# A nanobody against TrkA, mutation by mutation

The target was the RCK N-terminal domain of TrkA, a Trk system potassium uptake protein from Haemophilus influenzae: YKRVMIVGGGNVAFGVAKRLENSCTVKLIERDSNRAQALAEKLPKTLVFNGDASDQNLLFEEHIESVDVFLSLSSDDEANIMSALLAKRLGAKKAMVLIQRIAYINLIQGGTIDIAV

The starting binder was a 125-residue nanobody (VHH): DVQLVESGGGLVQPGGSLRLSCAASGFTFSTYAMGWFRQAPGKEREFIGAIDWSGDKTYYAISERGRFTISRDNSKNTLYLQMNSLRPEDTAVYYCAASRLLYVQLPRLEYVRYWGQGTLVTVSS

In silico complex, binder last:
């Protein structure tokens, strides 16, 4: 089984969710309610949550400890890093982050989370 | 122990009005989308409408008729359904539903996390 949790509702997050939703259980967390609604309309098999990835109650209710891959794919490098670290701390098996700034790539390489480009 | 307890059902004449309530306990009500479903005898459970966690946005399956209004009071952990201009075909068991998903996804029964036990509404002349 593949259980995937995605943070963010931009083009990268949409593309990943669209590719995976037919073969994986995909849960997507988007903070902006209008973007979340648009994503739910375009992603018929993806479970869309209007919420914040720092909300530990949401993460536990949706079984973060059983997540195989946590993907932080928002446009905010710092938020992506912090969300991925939190997900790993809460029991996600693997966490990957979208990082655009090279300084952050060097900082987190070799740590507990992986980098997605 | 999560509970959703519907009340306010009963017998009402055609053209009448009825207000259903759903009292919630055992979970953080203000973070859940809420909805109403109904099931007439011999029919499948059907979606009526849903309301987002804040109460700001609603989504109705049958709202084109303008007879039903969903509201919530997060300070009382209560969901409401106002039904006006009732007809005999509105006779059904009405169910409260809760989900952490976005409220527009609630029409899919498999996405409901918690169900109430239902309250019977009978519309008869």
């Amino acid at each position: 089984y593949k259980r995937v949790m995605i943070v963010g509702g931009g083009n990268v997050a949409f593309g990943v969710a669209k590719r995976l939703e037919n073969s994986c259980t995909v849960k997507l967390i988007e903070r902006d309610s209008n973007r979340a609604q648009a994503l739910a309309e375009k992603l018929p098999k993806t479970l869309v949550f209007n919420g914040d990835a720092s909300d530990q109650n949401l993460l536990f209710e949706e079984h973060i400890e059983s997540v195989d891959v946590f993907l932080s794919l928002s446009s905010d490098d710092e938020a992506n890093i912090m969300s991925a670290l939190l997900a790993k701390r809460l029991g996600a098996k693997k966490a990957m982050v979208l990082i655009q700034r090279i300084a952050y790539i060097n900082l987190i390489q070799g740590g507990t989370i992986d980098i997605a480009v | 122990d999560v509970q959703l307890v519907e009340s306010g059902g009963g017998l009402v004449q055609p053209g009448g009005s009825l207000r259903l309530s759903c009292a919630a306990s055992g979970f953080t009500f203000s973070t859940y989308a809420m909805g109403w479903f109904r099931q007439a005898p011999g029919k499948e459970r059907e979606f009526i409408g849903a309301i987002d966690w804040s109460g700001d946005k609603t989504y109705y399956a049958i709202s084109e008729r303008g007879r039903f209004t969903i509201s919530r009071d997060n300070s009382k952990n209560t969901l409401y359904l106002q039904m006006n201009s009732l007809r005999p075909e509105d006779t059904a068991v009405y169910y409260c539903a809760a989900s952490r998903l976005l409220y527009v996804q609630l029409p899919r029964l498999e996405y409901v996390r918690y169900w109430g036990q239902g309250t019977l509404v009978t519309v008869s002349s």

Residues are numbered sequentially along each chain, not by an antibody scheme. All structures and binding outcomes here were computed, and none was measured.

The site centred on a target strand, L47 to N50, offering hydrophobic side chains and backbone hydrogen bonds. On one side lay a helix carrying S33, N34, A36, Q37, A40 and E41. On the other, acidic D55, E61 and E62 lay near L58. The binder's CDR3 spanned all three regions, while K57 in CDR2 reached the helix. Each mutant was built from, and compared with, the best design up to that point, called the working design.

## 1. R100->Y

Binder R100, in CDR3, rested against target F49 and L58 and formed salt bridges with D55 and E61. After R100->Y, the binder was predicted to bind more loosely.

The mutant could not be placed reliably on the target. Tyrosine offers a packing surface but no positive charge, so it probably suited the acidic patch poorly. R100 stayed.

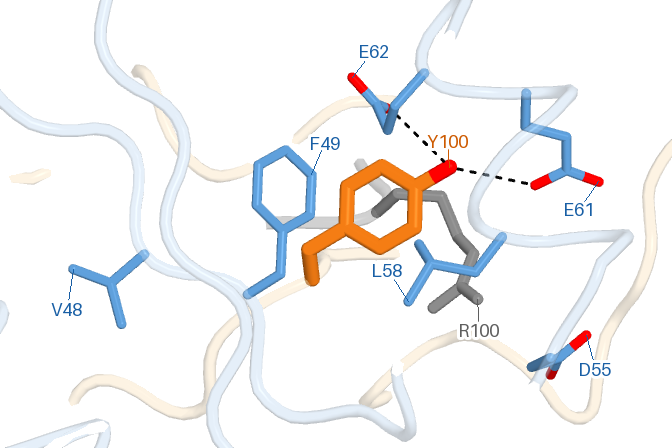
R100->Y, with the old side chain in gray, the new one in orange, and target V48, F49, D55, L58, E61 and E62 in blue. Throughout, dashed lines are the polar contacts of just the one model drawn; the description keeps to bonds found in a majority of the models.

## 2. Y111->V

Y111, also in the binder's CDR3, lay against target L47. With valine swapped in, the nanobody ended up a weaker binder in the model.

No dependable bound structure emerged. Valine is hydrophobic but much shorter, and may have been unable to reach the leucine that the ring had covered. Y111 was kept.

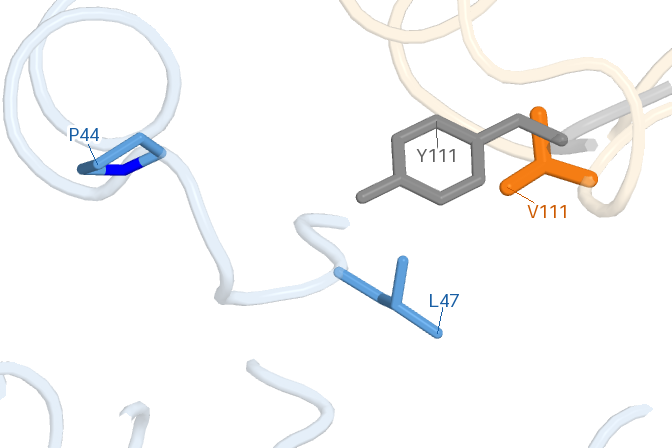
Y111->V beside target P44 and L47.

## 3. R100->S

Serine replaced binder R100, which had linked the target's hydrophobic F49 and L58 with its acidic D55 and E61. Following this mutation, the binder was expected to hold the target less tightly.

Its placement was uncertain. A small neutral side chain presumably supplied neither the reach nor the charge of arginine, and the mutation was dropped.

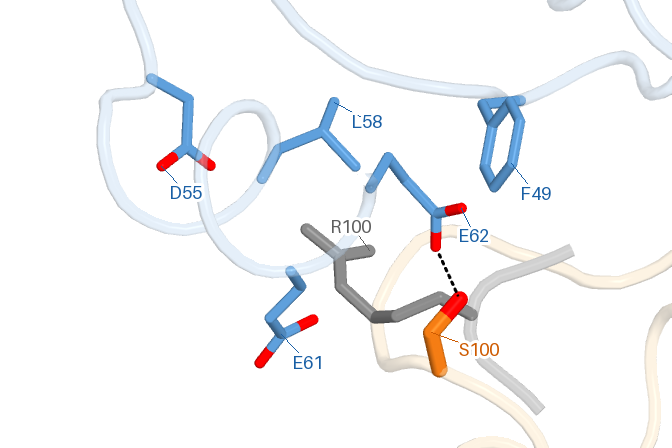
R100->S with target F49, D55, L58, E61 and E62.

## 4. Y32->F

Binder Y32, in CDR1, only grazed target E61. Once Y32->F was made, the predicted interaction was undermined.

The modelled complex was too uncertain to supply new contacts. Phenylalanine lacks only the hydroxyl, which suggested that this polar group was useful near the glutamate despite the marginal contact. Y32 remained.

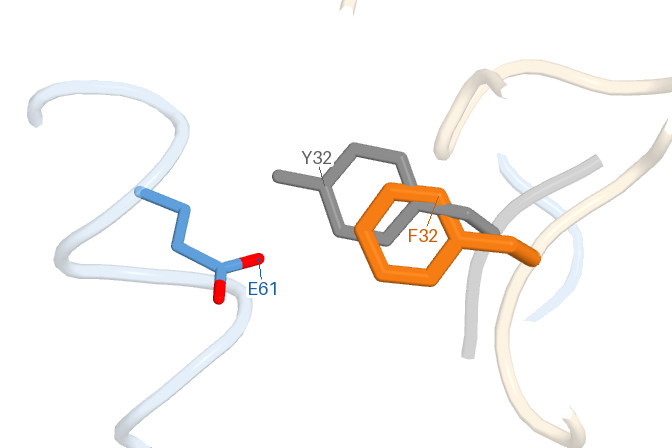
Y32->F near target E61.

## 5. V104->I

V104, in the binder's CDR3, made glancing contact with Q37 and A40 on the target helix. After V104->I, the binder was predicted to bind much more tightly.

I104 settled against target A40, while binder R113 lost its salt bridge to target E62. The extra carbon may have closed a gap over the small alanine, though this modest contact hardly explained so large a gain. The mutant became the working design.

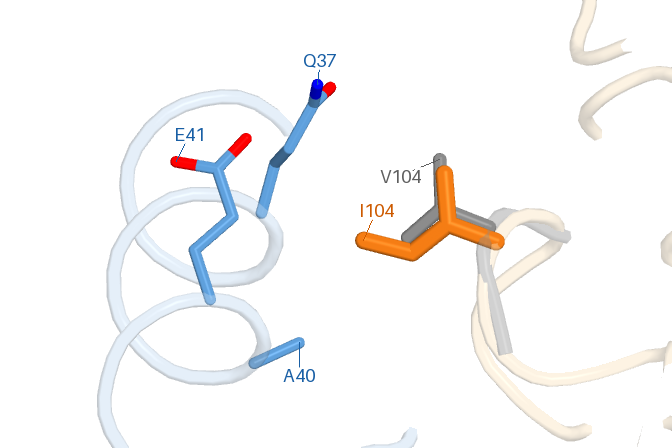
V104->I with target Q37, A40 and E41.

## 6. L102->Y

Binder L102, in CDR3, leaned on target A36 and Q37, and its backbone hydrogen-bonded to that of V48. Swapping in tyrosine gave a weaker predicted binder.

Y102 kept those contacts, added packing against target V48 and N50, and hydrogen-bonded to Q37. However, binder Y103 lost its own hydrogen bond to Q37. The bulky ring may have made its contacts at its neighbour's expense. The mutation was set aside.

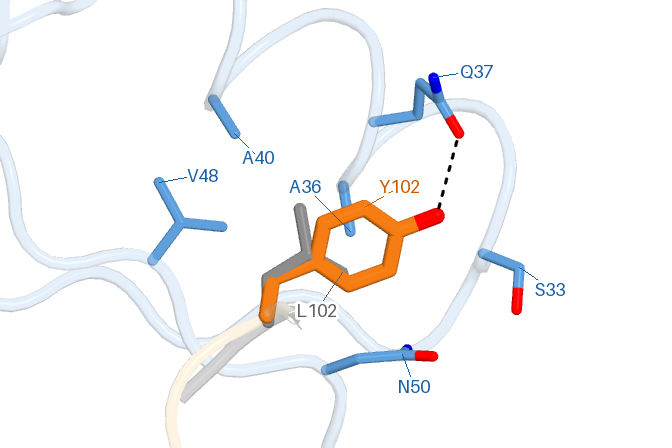
L102->Y among target S33, A36, Q37, A40, V48 and N50.

## 7. V112->L

V112, in the binder's CDR3, had no consistent contact with the target. Following V112->L, the binder was expected to bind far more tightly.

L112 made no lasting contact either, but the surrounding pairings changed. Binder R113 regained its salt bridge to target E62, binder Y114 gained a hydrogen bond to target E61, and binder R100 lost its salt bridge to that same glutamate. Leucine probably acted indirectly, adjusting how the loop met the acidic patch. L112 joined I104 in the working design.

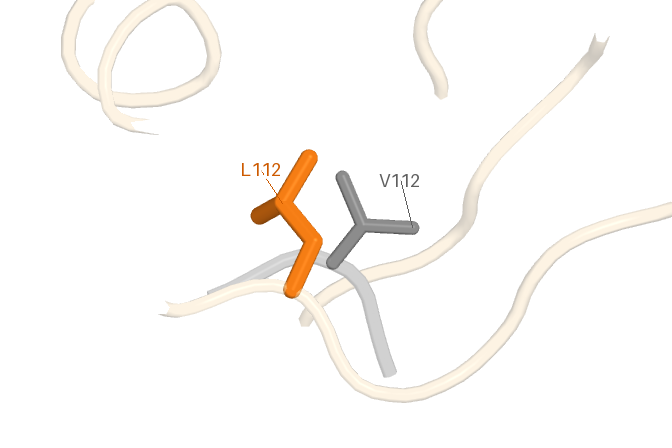
V112->L, with no target residue close enough to be drawn.

## 8. R100->N

Binder R100 now lay against target F49 and L58 and paired its charge with D55. Once R100->N was made, the computed interaction was severely undermined.

No trustworthy binding geometry was found. Asparagine can form hydrogen bonds, but it is short and, like tyrosine and serine, neutral. Together these mutants suggested a need for positive charge on a long side chain. R100 was retained.

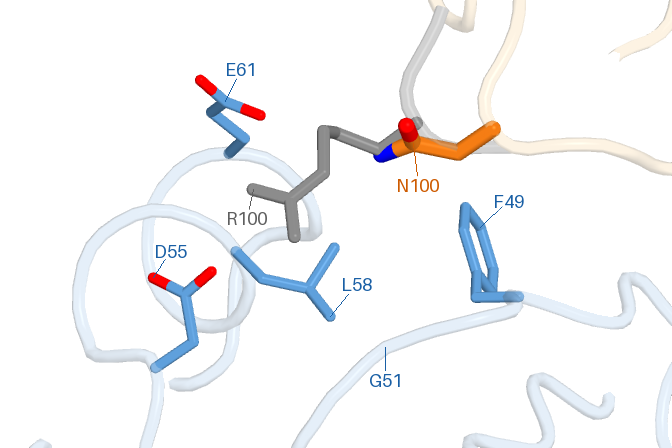
R100->N with target F49, G51, D55, L58 and E61.

## 9. L102->S

Binder L102 was touching target A36, Q37 and V48, and sharing a backbone hydrogen bond with V48. After L102->S, the binder was predicted to bind more tightly.

S102 kept only the backbone bond. Elsewhere, binder K57 gained a hydrogen bond to target Q37, binder I104 packed against that glutamine, and the backbones of binder R100 and target N50 paired up. Packing was lost between binder R100 and target F49, and between binder Q105 and target L47. A smaller residue may have let the loop sit better along the strand. S102 was carried forward.

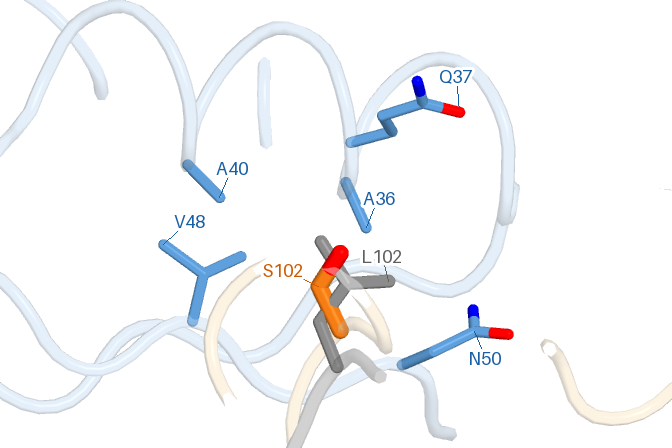
L102->S with target A36, Q37, A40, V48 and N50.

## 10. L101->G

L101, in the binder's CDR3, covered L47 and F49 on the target strand. With glycine swapped in, the nanobody ended up a much weaker binder in the model.

G101 merely brushed target L47, V48 and F49, and the binder shifted. Its T28 gained hydrogen bonds to target E61, and its Y32 met target F49. Meanwhile, binder K57 lost its bonds to target N34 and Q37, and binder R100 lost its backbone bond to target N50. Glycine probably removed a hydrophobic anchor and loosened the loop. L101 stayed.

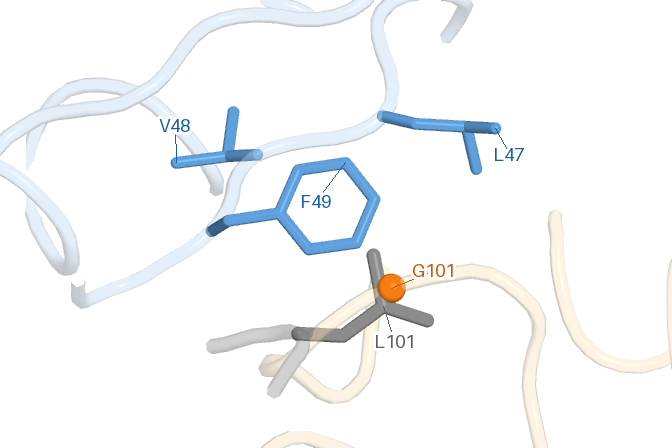
L101->G beside target L47, V48 and F49.

## 11. S102->V

Binder S102 contributed only its backbone hydrogen bond to target V48. Following S102->V, the binder was expected to bind far less tightly.

V102 kept that bond and pressed against target A36, Q37, A40, V48 and F49. Binder R100 regained target F49, and binder Y103 picked up target A40 and E41. Yet the hydrogen bonds from binder K57 to the helix disappeared, as did the backbone bond from binder R100 to target N50. Valine branches close to the backbone and may have wedged the loop out of alignment. The mutation was discarded.

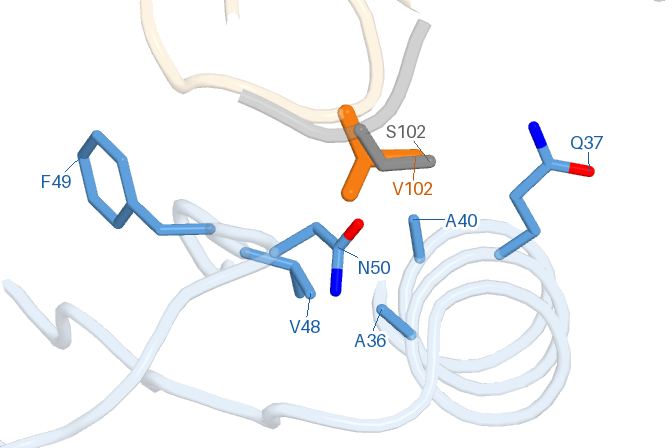
S102->V among target A36, Q37, A40, V48, F49 and N50.

## 12. S102->Y

Tyrosine replaced binder S102, whose sole contact was the backbone pairing with target V48. Once this mutation was made, the modelled interaction was weakened.

Y102 preserved the pairing, packed against target A36, Q37 and V48, and hydrogen-bonded to Q37. Binder R108 also met target K45. However, binder Y103 lost its packing and hydrogen bond with target Q37, and binder K57 lost target N34. As in mutant 6, the ring seemed to compete with its neighbour. S102 remained.

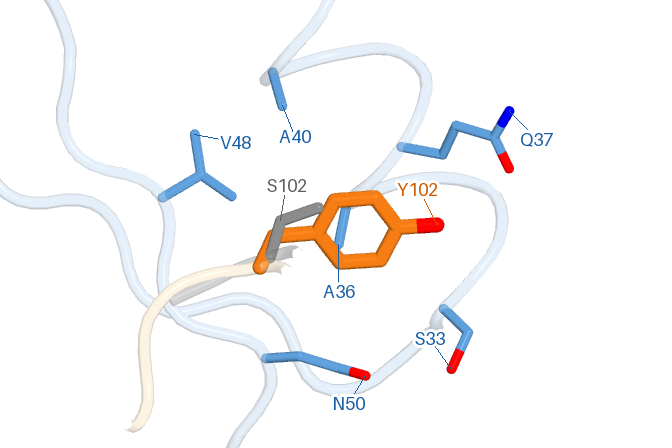
S102->Y with target S33, A36, Q37, A40, V48 and N50.

## 13. I104->V

Binder I104 now rested on target Q37, A40 and E41. After I104->V restored the starting residue, the binder was predicted to bind about as before.

V104 packed against target Q37 alone, so the contacts did not explain the tie. Isoleucine's large advantage in mutant 5 may have faded once L112 and S102 had altered the loop, since a mutation's effect can depend on its background. The working design kept I104.

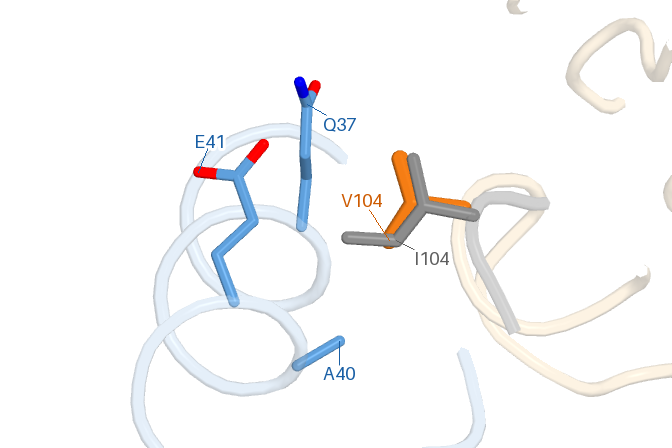
I104->V beside target Q37, A40 and E41.

## 14. K57->T

Binder K57, in CDR2, hydrogen-bonded to target N34 and Q37. Swapping in threonine produced a weaker predicted binder.

T57 had no stable contact with the target. Threonine can also donate a hydrogen bond, but was probably too short to reach the helix. K57 was kept.

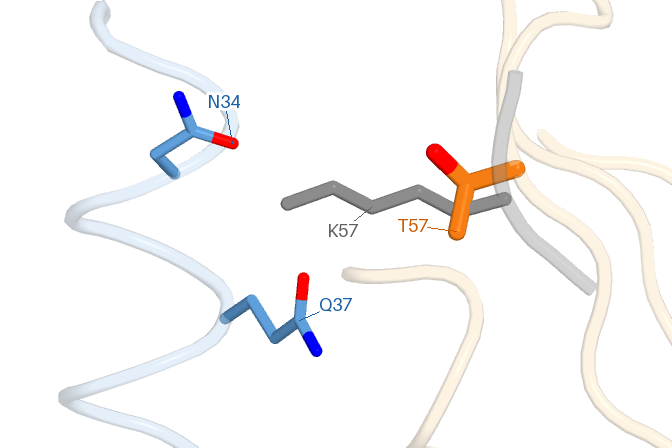
K57->T with target N34 and Q37.

## 15. I104->L

Binder I104, lying across target Q37, A40 and E41, was exchanged for its isomer leucine. Following this mutation, the binder was expected to bind less tightly.

L104 still touched target Q37 and E41 but no longer packed against A40. Valine had lost that contact without penalty, so shape was the likelier cause: isoleucine and valine both branch at the beta carbon, whereas leucine branches farther out. I104 stayed.

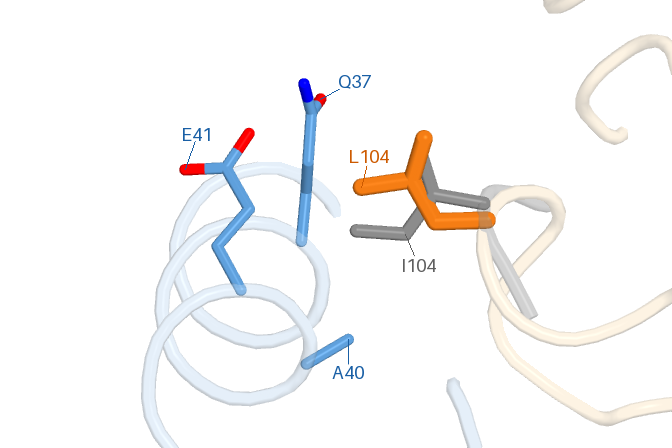
I104->L near target Q37, A40 and E41.

## 16. R113->H

Binder R113, in CDR3, lay against target E61, hydrogen-bonded to its backbone and to H63, and formed a salt bridge with E62. It also sat near the like charge of target K27. Once R113->H was made, the predicted interaction was preserved at about the working design's level.

H113 hydrogen-bonded to target E62 and the E61 backbone. Histidine is mostly neutral, so relief from repulsion may have offset the lost contacts. The mutation was not adopted.

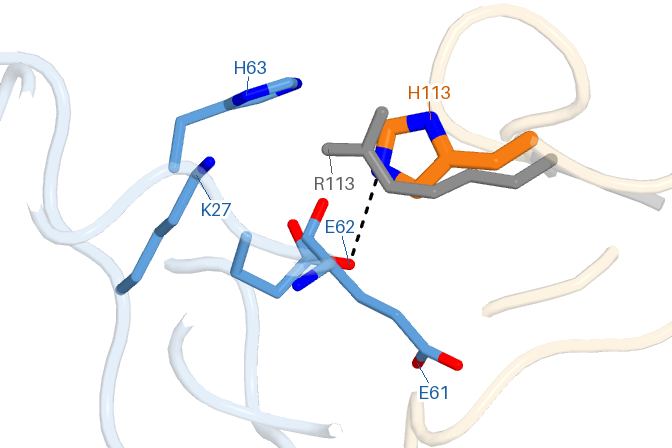
R113->H with target K27, E61, E62 and H63.

## The final design

The best design combined V104->I, V112->L and L102->S. It was predicted to bind far better than the starting nanobody, and its interface was modelled with confidence.

Its sequence was: DVQLVESGGGLVQPGGSLRLSCAASGFTFSTYAMGWFRQAPGKEREFIGAIDWSGDKTYYAISERGRFTISRDNSKNTLYLQMNSLRPEDTAVYYCAASRLSYIQLPRLEYLRYWGQGTLVTVSS

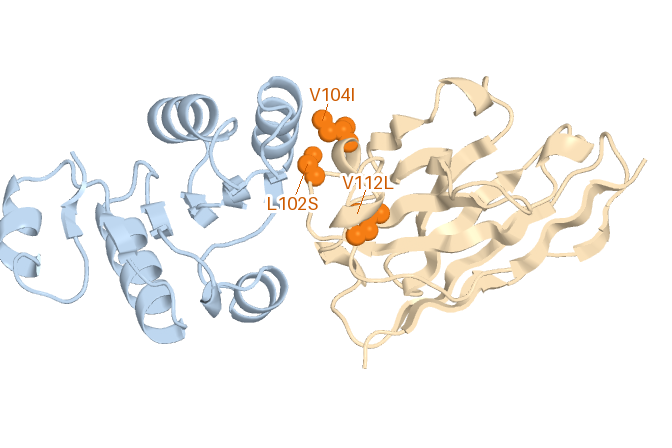
The whole final complex, with the target in pale blue, the binder in pale orange, and the changed side chains S102, I104 and L112 as orange spheres.

## What this target wants from a binder

Along the target strand, the predictions favored a CDR3 that paired its backbone with V48 and N50. Binder L101 supplied hydrophobic cover for target L47 and F49, helped at L47 by the ring of binder Y111. At binder position 102, small serine did best, although leucine, valine and tyrosine all made more contacts of their own.

At the acidic patch, they favored a long, positive side chain at binder position 100, reaching target D55 and L58. Binder Y32 and Y114 both hydrogen-bonded to target E61 in the final model. Binder position 113 accepted arginine or histidine, and leucine at 112 appeared to help indirectly.

Toward the helix, they favored a long hydrogen-bond donor at binder position 57 and a beta-branched hydrophobic residue at 104, with isoleucine the safer choice across backgrounds.

The predictions argued against neutral replacements for binder R100, shortening K57, L101 or Y111, removing the Y32 hydroxyl, placing leucine at 104, and adding bulk at 102.